Researcher: The target is the cell envelope biogenesis protein OmpA from Enterobacterales, possibly just one domain of it. The binder is an antibody Fv.

Target sequence: MARFSREQIEAQIRDQLVRDGFSADVARSAAMRGAEHYTSRPNASIASSLAIAKTYAKPLKRVRDKPDRPHVPGRRKGAYR

Starting design: VH: QVQLQESGPGLVKPSETLSLTCTVSGFINSYSELHWVRQAPGKGLEWLGVIFTSGTANYNTPFTSRLTISVDTSKNQFSLKLSSVTAADTAVYYCARFLYFNSAHWGQGTLVTVSS VL: EIVLTQSPDFQSVTPKEKVTITCRASQSVLDFLHWYQQKPDQSPKLLIKHAKTLLSGIPSRFSGSGSGTDFTLTINSLEAEDAATYYCQQSFNAPFTFGQGTKLEIK

This is the structural model for those sequences.
């Protein structure tokens, strides 16, 4: 029967990764990888797609030495305190 | 069409900092993965690191202490700084933009020579 | 870190023949393995994404196969313009490493 749409899977994965503490852009990139896995393979599940996205995202978790949690590029160019 | 161009000094003295900027003629969106890759003369491709528009970065293990990648989306630029260079850092440096590997755009590359 | 090992390092091949290049990962990358072609003095060009999907504009004589740890790039009926160095790259887990490359010469 019908599988979840690419958009549905991508949104579910993205939202879960944001809840897990990943930045929005990392979560979007990871979710697209999970969605690509899901839509390109008939045997892919939501669970396997999420696992792939988490594996991609895990080493990209926010670096501890950042002064805050900006979503604005270039913040690191300023004076570092 | 998206075009990437590396810029910066082609000659850097040992122990100093190599600094390059990549200018993207299109726009840098929130789906962009912004990468630096280098290639020593006659050698293979070496992945250096990635930065996302949030400023989140990840660096290849040998470079974690010397490499900084930064991004300025208002200028459509991202940059590389590699400190304490030696002759081993002589290479062609490429910038690249990947959209989750559905598309890939590479700069033409710029040779940086580390020499006294 | 995931190490990608290509084989062979170098191959000299007669036009029209079939060429096979392998890439072996030190741990599974599922199908997040990509193939690049690099001609002398040029930037790398993405040929195949996700192990087997040809990018638009890439000749159908190129194909990719494999998953997990063992991957193959195949060139059927080699053309002279295919002389280049070929690299695999994984995007499964950072650092996003490349293989050491396979240099392909014609004749």
């Amino acid at each position: 029967m019908a599988r979840f749409s690419r958009e549905q899977i991508e949104a579910q994965i993205r939202d879960q990764l944001v809840r897990d503490g990943f930045s929005a852009d990392v979560a979007r990139s990871a979710a697209m990888r999970g969605a690509e896995h899901y839509t390109s393979r008939p045997n892919a599940s939501i669970a396997s797609s999420l696992a792939i996205a988490k594996t991609y995202a895990k080493p990209l978790k926010r670096v501890r030495d950042k002064p805050d949690r900006p979503h604005v590029p270039g913040r690191r160019k300023g004076a570092y305190r | 069409q998206v075009q990437l161009q590396e810029s910066g000094p082609g000659l850097v003295k040992p122990s100093e900092t190599l600094s390059l900027t990549c200018t993207v003629s299109g726009f840098i969106n929130s789906y962009s993965e912004l990468h630096w890759v280098r290639q020593a003369p006659g050698k293979g491709l070496e992945w250096l690191g990635v930065i996302f528009t949030s400023g989140t970065a990840n660096y290849n293990t040998p470079f974690t202490s010397r490499l900084t990648i930064s991004v300025d989306t208002s200028k459509n630029q991202f940059s590389l700084k590699l400190s304490s260079v030696t002759a081993a850092d002589t290479a062609v440096y490429y910038c690249a933009r990947f959209l989750y590997f559905n598309s890939a755009h590479w700069g033409q590359g710029t040779l940086v020579t580390v020499s006294s | 870190e995931i190490v990608l090992t290509q084989s062979p390092d170098f191959q000299s091949v007669t036009p029209k023949e079939k060429v096979t290049i392998t890439c072996r990962a030190s741990q599974s990358v599922l199908d997040f393995l990509h193939w690049y072609q690099q001609k002398p003095d040029q930037s790398p060009k993405l040929l195949i994404k996700h192990a087997k999907t040809l990018l638009s504009g890439i000749p159908s004589r190129f194909s990719g196969s494999g998953s997990g740890t063992d991957f193959t790039l195949t060139i059927n009926s080699l053309e002279a313009e295919d002389a280049a160095t070929y690299y695999c790259q994984q995007s499964f887990n950072a650092p996003f490493t490349f293989g050491q490359g396979t240099k392909l010469e014609i004749k």

Where is the site?

Modeller: It is a mostly helical surface, taking in residues from Ser23 to Arg41 and from Ile52 to Arg62. Every structure and outcome here reflects how a prediction model sees the interface, and none is a laboratory measurement. Numbering is sequential along each chain. Binder residues are marked heavy or light, and the rest are the target's. Each candidate is built on and compared with the reference, the best design so far.

Researcher: What happens with glutamine in place of heavy Glu33 and methionine in place of light Asn93?

Modeller: Heavy Glu33 forms a salt bridge with Arg33 and hydrogen bonds with Ser29 and Tyr56, while light Asn93 grazes Thr55 and Pro59. This candidate is less likely to bind, by the model, so the reference stays. It has no reliable placement. Losing the charge that pairs with Arg33 is a plausible cause, though the edits are not separated.

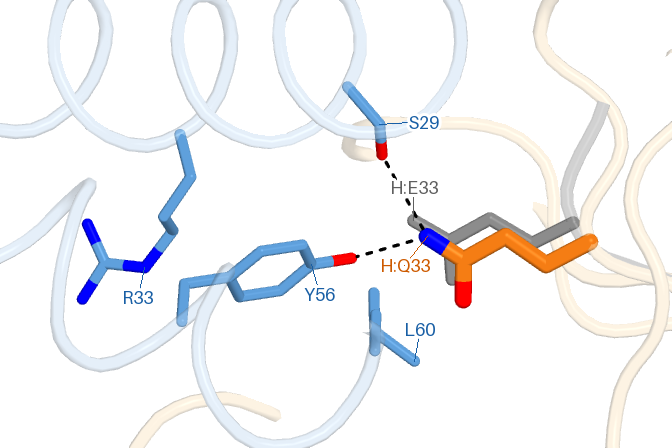
Glutamine in place of heavy Glu33, with the old side chain gray, the new one orange, and target Ser29, Arg33 and Tyr56 blue. Only one of the repeated predictions is pictured each time, with dashes for its possible hydrogen bonds; the discussion ignores those that don't recur across predictions.

Researcher: And glutamate in place of heavy Ser30, with leucine in place of light Phe92?

Modeller: The serine hydrogen bonds to Arg28, and the phenylalanine rests on Thr55. The model finds binding far more likely, and both edits enter the reference. Glutamate lies against Arg28 and leucine against Thr55; light Ser67 gains a hydrogen bond to Arg41, and light Phe96 reaches Leu60. Either charge matching or a less bulky fit could contribute.

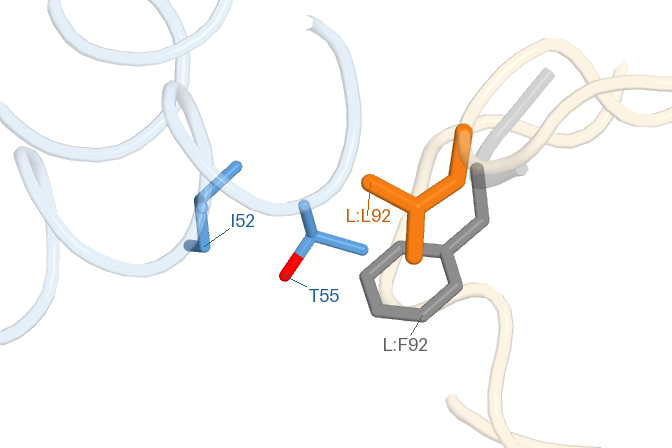
Leucine in place of light Phe92, beside target Ile52 and Thr55.

Researcher: What about tyrosine in place of light Phe96?

Modeller: That ring sits against Tyr56 and Leu60. Binding becomes far less likely by the model, and the edit is dropped. No dependable pose emerges. Tyrosine adds only a hydroxyl, which suggests this spot lacks room or a partner for one.

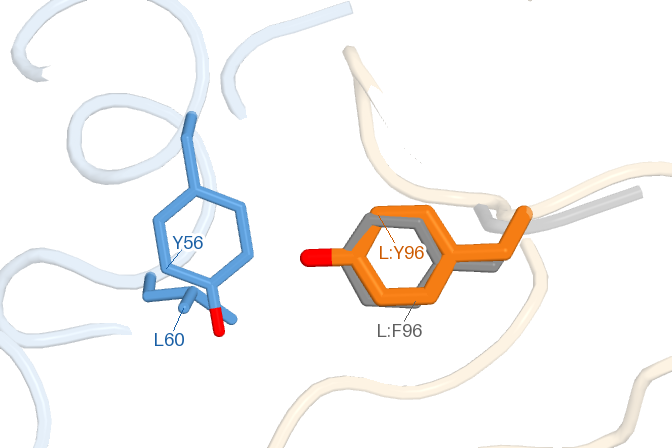
Tyrosine in place of light Phe96, near target Tyr56 and Leu60.

Researcher: Proline in place of heavy Tyr100?

Modeller: The tyrosine touches Met32, Arg33 and Glu36. The candidate is about as likely to bind, by the model, so tyrosine stays. Proline contacts only Met32, and light Phe96 loses Leu60. The ring's wider reach apparently adds little.

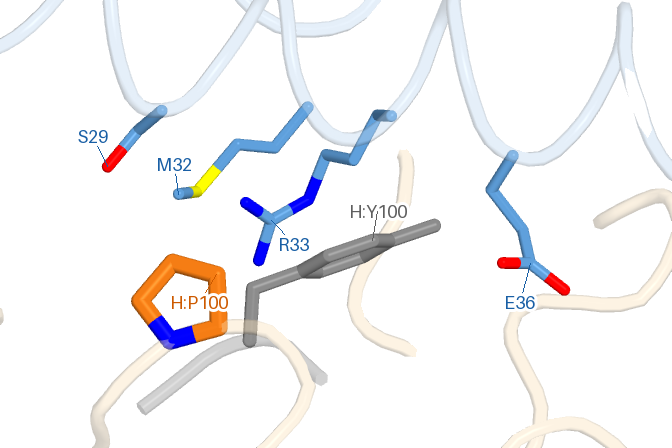
Proline in place of heavy Tyr100, with target Met32, Arg33 and Glu36.

Researcher: How about valine in place of heavy Ala57 and leucine in place of heavy Asn58?

Modeller: The alanine brushes Arg62; the asparagine hydrogen bonds to the Pro59 backbone and touches Leu60. The model rates this pair less likely to bind, and neither is kept. Valine makes no lasting contact, while leucine rests on Pro59 and Leu60. Other contacts appear at Arg28, Thr55 and Pro59, but light Phe96 loses Leu60. The gains may not repay the lost hydrogen bond.

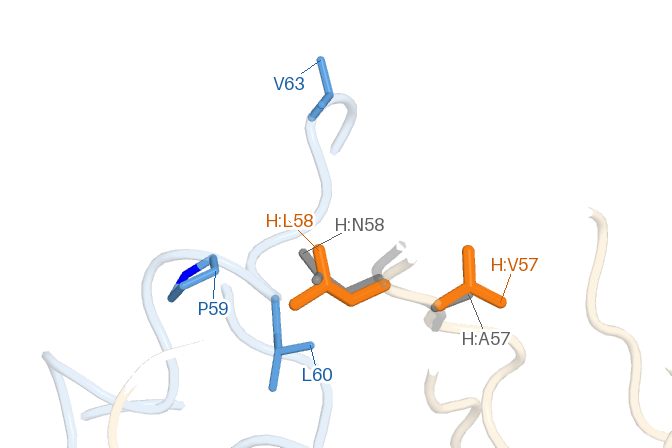
Valine in place of heavy Ala57 and leucine in place of heavy Asn58, near target Pro59 and Leu60.

Researcher: Tyrosine in place of heavy Glu30, with asparagine in place of light Phe96?

Modeller: The glutamate lies against Arg28, and the phenylalanine against Tyr56 and Leu60. By the model, this candidate is far less likely to bind, so the reference holds. Its pose is uncertain. Since tyrosine alone at light 96 is also costly, I suspect the loss of phenylalanine, without clearing the heavy edit.

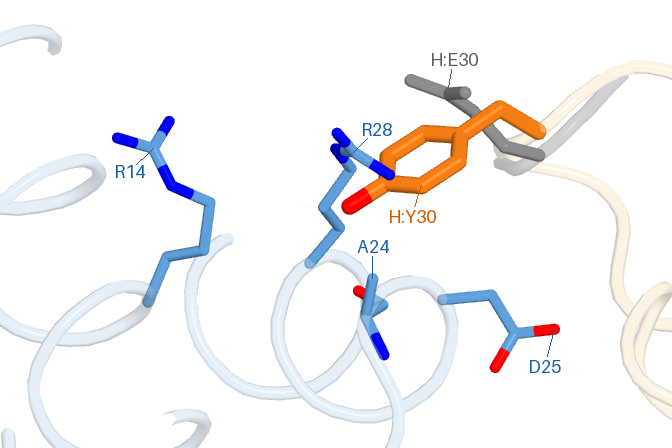
Tyrosine in place of heavy Glu30, overlaid on the earlier pose near target Asp25 and Arg28.

Researcher: What does valine in place of heavy Thr56 do?

Modeller: This threonine, in the second heavy-chain binding loop, touches Val26 and Arg62. Valine makes binding more likely, by the model, and is carried forward. It meets Val26 and Leu60, although light Phe96 loses Leu60. Exchanging a hydroxyl for a methyl at similar size probably suits this hydrophobic patch.

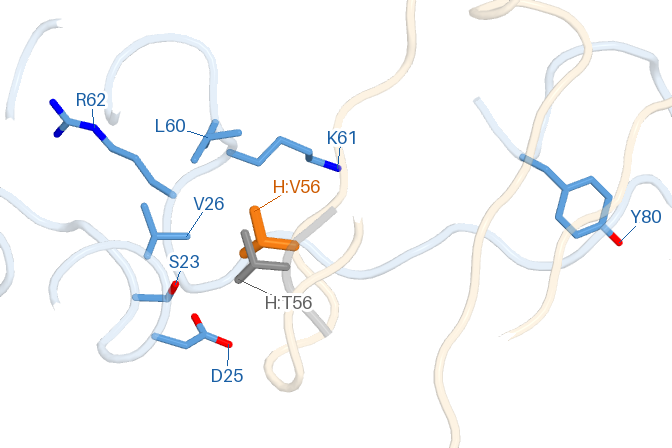
Valine in place of heavy Thr56, among target Val26, Leu60 and Arg62.

Researcher: And tryptophan in place of light Phe32?

Modeller: The phenylalanine nestles against Arg33, Glu36 and Ile52. The model judges the candidate less likely to bind, so phenylalanine remains. Tryptophan keeps Arg33 and Ile52 but misses Glu36, perhaps because the larger ring cannot sit the same way.

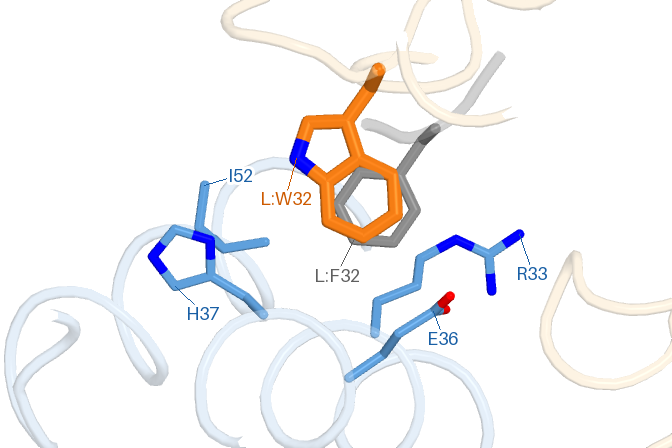
Tryptophan in place of light Phe32, beside target Arg33, Glu36 and Ile52.

Researcher: Histidine in place of heavy Asn58, together with tyrosine in place of light Phe96?

Modeller: The asparagine bonds to the Pro59 backbone and touches Leu60; the phenylalanine contacts Tyr56. Binding is far less likely in the model's view, and both edits are set aside. The complex cannot be placed with confidence. That tyrosine causes a large drop by itself, so little can be inferred about histidine.

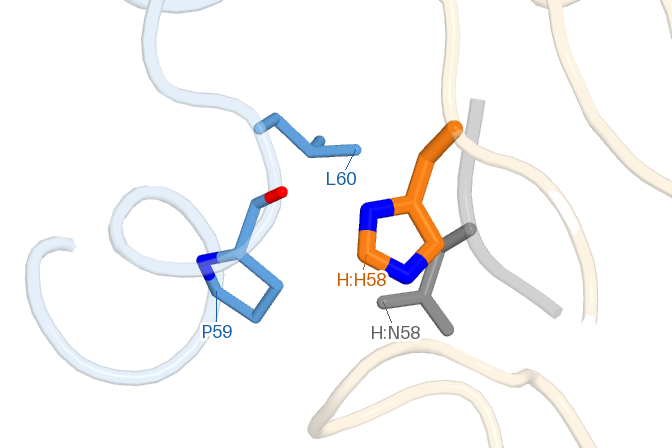
Histidine in place of heavy Asn58, next to target Pro59 and Leu60.

Researcher: What about serine in place of heavy Glu30, restoring the starting residue?

Modeller: The glutamate leans on Arg28. The predicted likelihood of binding is essentially unchanged, and the reference keeps glutamate. Serine hydrogen bonds to Arg28, including a backbone bond. Either residue seems to serve, which points to light Leu92 as the likelier source of the earlier paired gain.

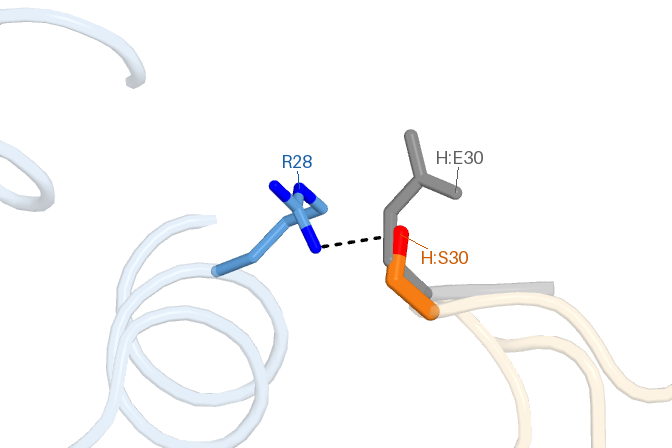
Serine in place of heavy Glu30, beside target Arg28.

Researcher: Isoleucine in place of heavy Thr53, and arginine in place of light Asn93?

Modeller: The threonine makes backbone and side-chain hydrogen bonds with Asp25, while the asparagine only skims Thr55 and Pro59. This candidate is more likely to bind, by the model, and becomes the reference. Isoleucine keeps the backbone bond and rests against Asp25. Arginine lies along Thr55 and Pro59 and hydrogen bonds to the Thr55 backbone. Its longer reach may help, but neither edit is tested alone.

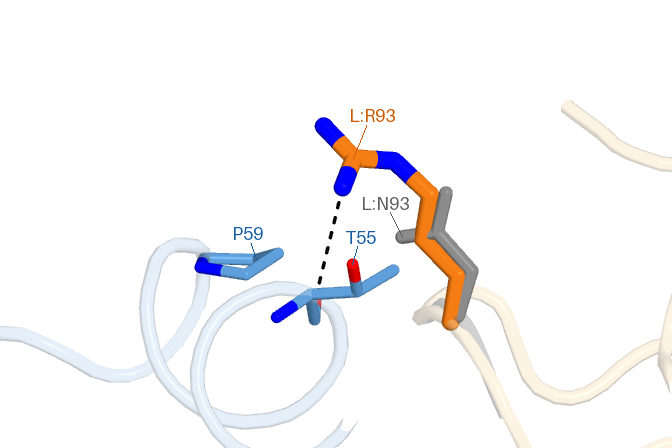
Arginine in place of light Asn93, near target Thr55 and Pro59, with the old binder overlaid on the new pose.

Researcher: How do histidine in place of heavy Glu33 and arginine in place of heavy Ile53 fare?

Modeller: The glutamate links Ser29, Arg33 and Tyr56, and the isoleucine contacts Asp25. The model makes this pair far less likely to bind, leaving the reference intact. There is no trustworthy pose to inspect. Both candidates lacking heavy Glu33 suffer, consistent with a need for its charge, though each carries another edit.

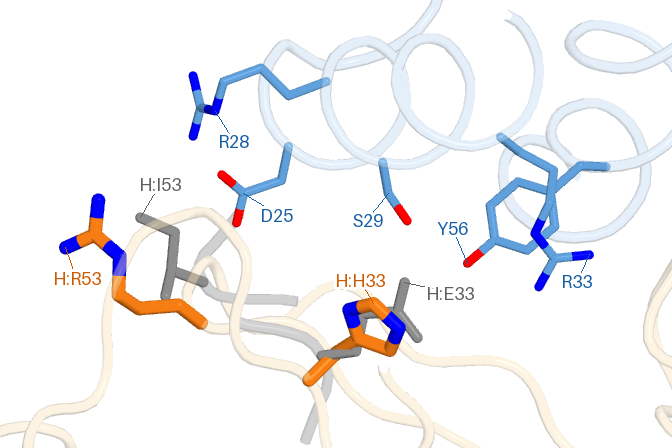
Histidine in place of heavy Glu33 and arginine in place of heavy Ile53, with target Asp25, Ser29, Arg33 and Tyr56.

Researcher: Aspartate in place of light Phe32?

Modeller: The ring covers Arg33, Glu36 and Ile52. With aspartate, the design is far less likely to bind by the model, and the edit is discarded. The short acid holds no stable contact with the target. Taken with tryptophan, this suggests a preference for a nonpolar ring of phenylalanine's size.

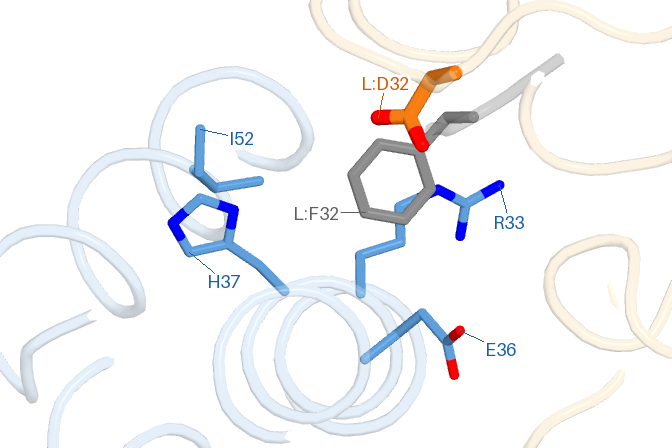
Aspartate in place of light Phe32, near target Arg33, Glu36 and Ile52.

Researcher: And methionine in place of heavy Phe52, with tyrosine in place of heavy Asn102?

Modeller: The phenylalanine spans Asp25, Val26 and Leu60; the asparagine has no consistent target partner. Predicted binding is far less likely, so neither edit survives. Methionine retains Asp25 and Val26, but both it and heavy Asn58 lose Leu60. The new tyrosine meets Arg33, and light Ala94 meets Pro59. Uncovering Leu60 may outweigh those additions, although the tyrosine could also do harm.

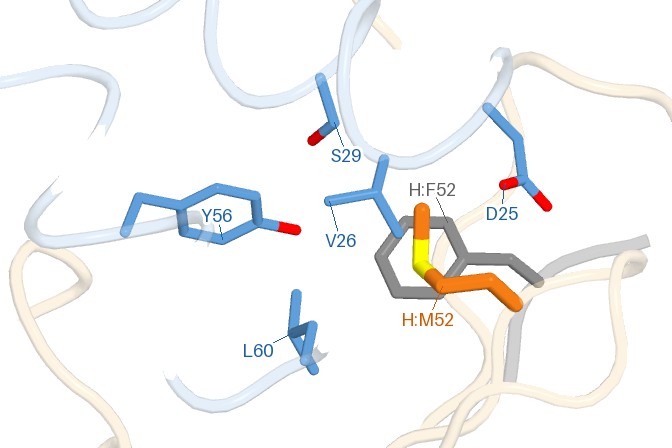
Methionine in place of heavy Phe52, beside target Asp25, Val26 and Leu60.

Researcher: Aspartate in place of heavy Arg97, with phenylalanine in place of light Leu92?

Modeller: The arginine makes no sustained target contact, and the leucine touches Thr55. The model considers binding far less likely, and the reference stands. Without a reliable pose, contacts cannot explain this. Reversing a charge at the base of the third heavy loop might disturb its shape, and losing the leucine may also matter.

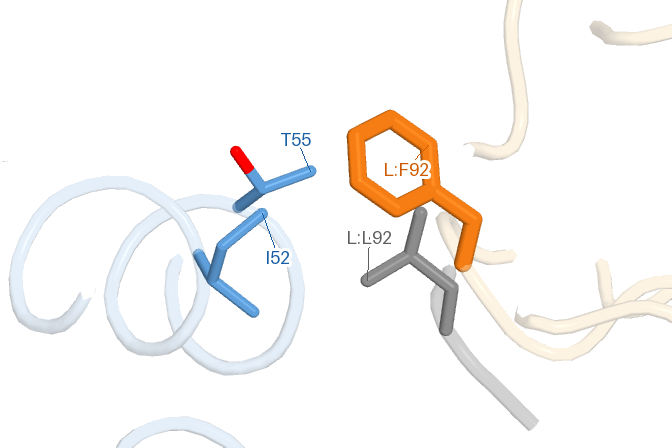
Phenylalanine in place of light Leu92, near target Ile52 and Thr55.

Researcher: What about serine in place of heavy Tyr31 and aspartate in place of light Leu30?

Modeller: The tyrosine rests on Arg28, and the leucine on Ile52. Together the edits make binding more likely, by the model, and both are kept. Serine has no steady contact, whereas aspartate retains Ile52, hydrogen bonds to His37 and forms a salt bridge with Arg41. Light Asp31 adds a hydrogen bond to Ser40, heavy Glu30 reaches Asp25, and heavy Tyr100 reaches Ser29. The added polar network plausibly helps, though the edits' shares are unknown.

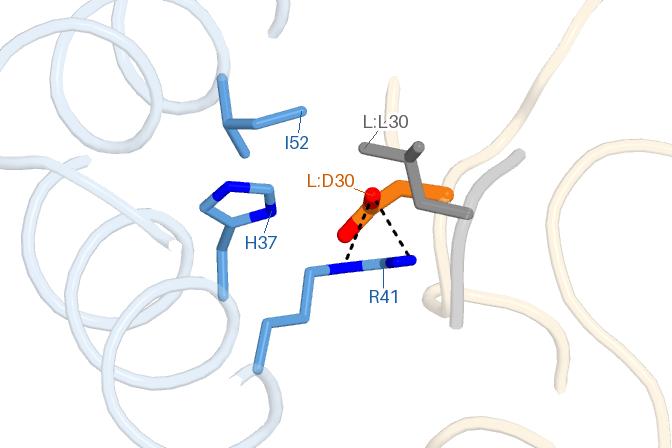
Aspartate in place of light Leu30, with target His37, Arg41 and Ile52.

Researcher: And tyrosine in place of heavy Phe52?

Modeller: That ring contacts Asp25, Val26 and Leu60. The model sees binding as about equally likely, so phenylalanine stays. Tyrosine preserves those contacts and hydrogen bonds to Tyr56, perhaps only repaying the cost of taking its hydroxyl out of water.

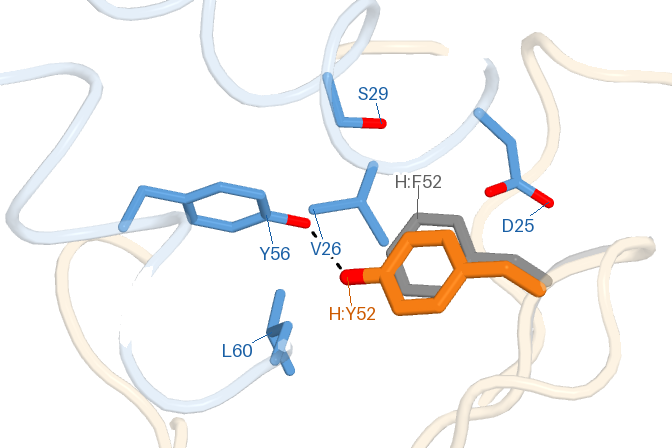
Tyrosine in place of heavy Phe52, among target Asp25, Val26, Tyr56 and Leu60.

Researcher: Which design is best overall?

Modeller: The current reference, carrying heavy Glu30, Ser31, Ile53 and Val56 with light Asp30, Leu92 and Arg93. By the model, it is far more likely to bind than the start, and its interface is confidently predicted.

Its sequence: VH: QVQLQESGPGLVKPSETLSLTCTVSGFINESSELHWVRQAPGKGLEWLGVIFISGVANYNTPFTSRLTISVDTSKNQFSLKLSSVTAADTAVYYCARFLYFNSAHWGQGTLVTVSS VL: EIVLTQSPDFQSVTPKEKVTITCRASQSVDDFLHWYQQKPDQSPKLLIKHAKTLLSGIPSRFSGSGSGTDFTLTINSLEAEDAATYYCQQSLRAPFTFGQGTKLEIK

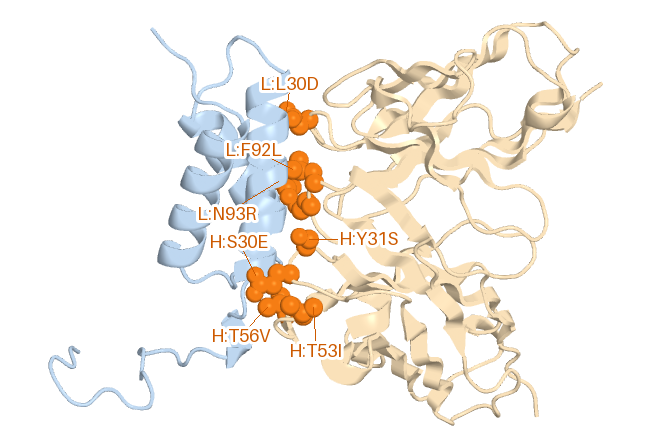
The whole final complex, with the target pale blue, the binder pale orange and side chains that differ from the start as orange spheres.

Researcher: So what does this target want from a binder?

Modeller: The predictions favor acids facing its arginines: heavy Glu33 at Arg33, and light Asp30 and Asp31 at Arg41. They favor phenylalanine at light 32 against Ile52 and at light 96 against Tyr56, with an aromatic ring at heavy 52 and valine at heavy 56 covering Val26 and Leu60. Paired edits also support leucine at light 92 and asparagine at heavy 58, plus light Arg93 together with heavy Ile53. The evidence for the acids is likewise indirect.

Heavy 30 tolerates serine, and heavy 100 proline. The clearest things to avoid, by the model, are a hydroxyl on the light 96 ring and a bulkier ring or short acid at light 32. Extra contacts alone do not reliably improve predicted binding.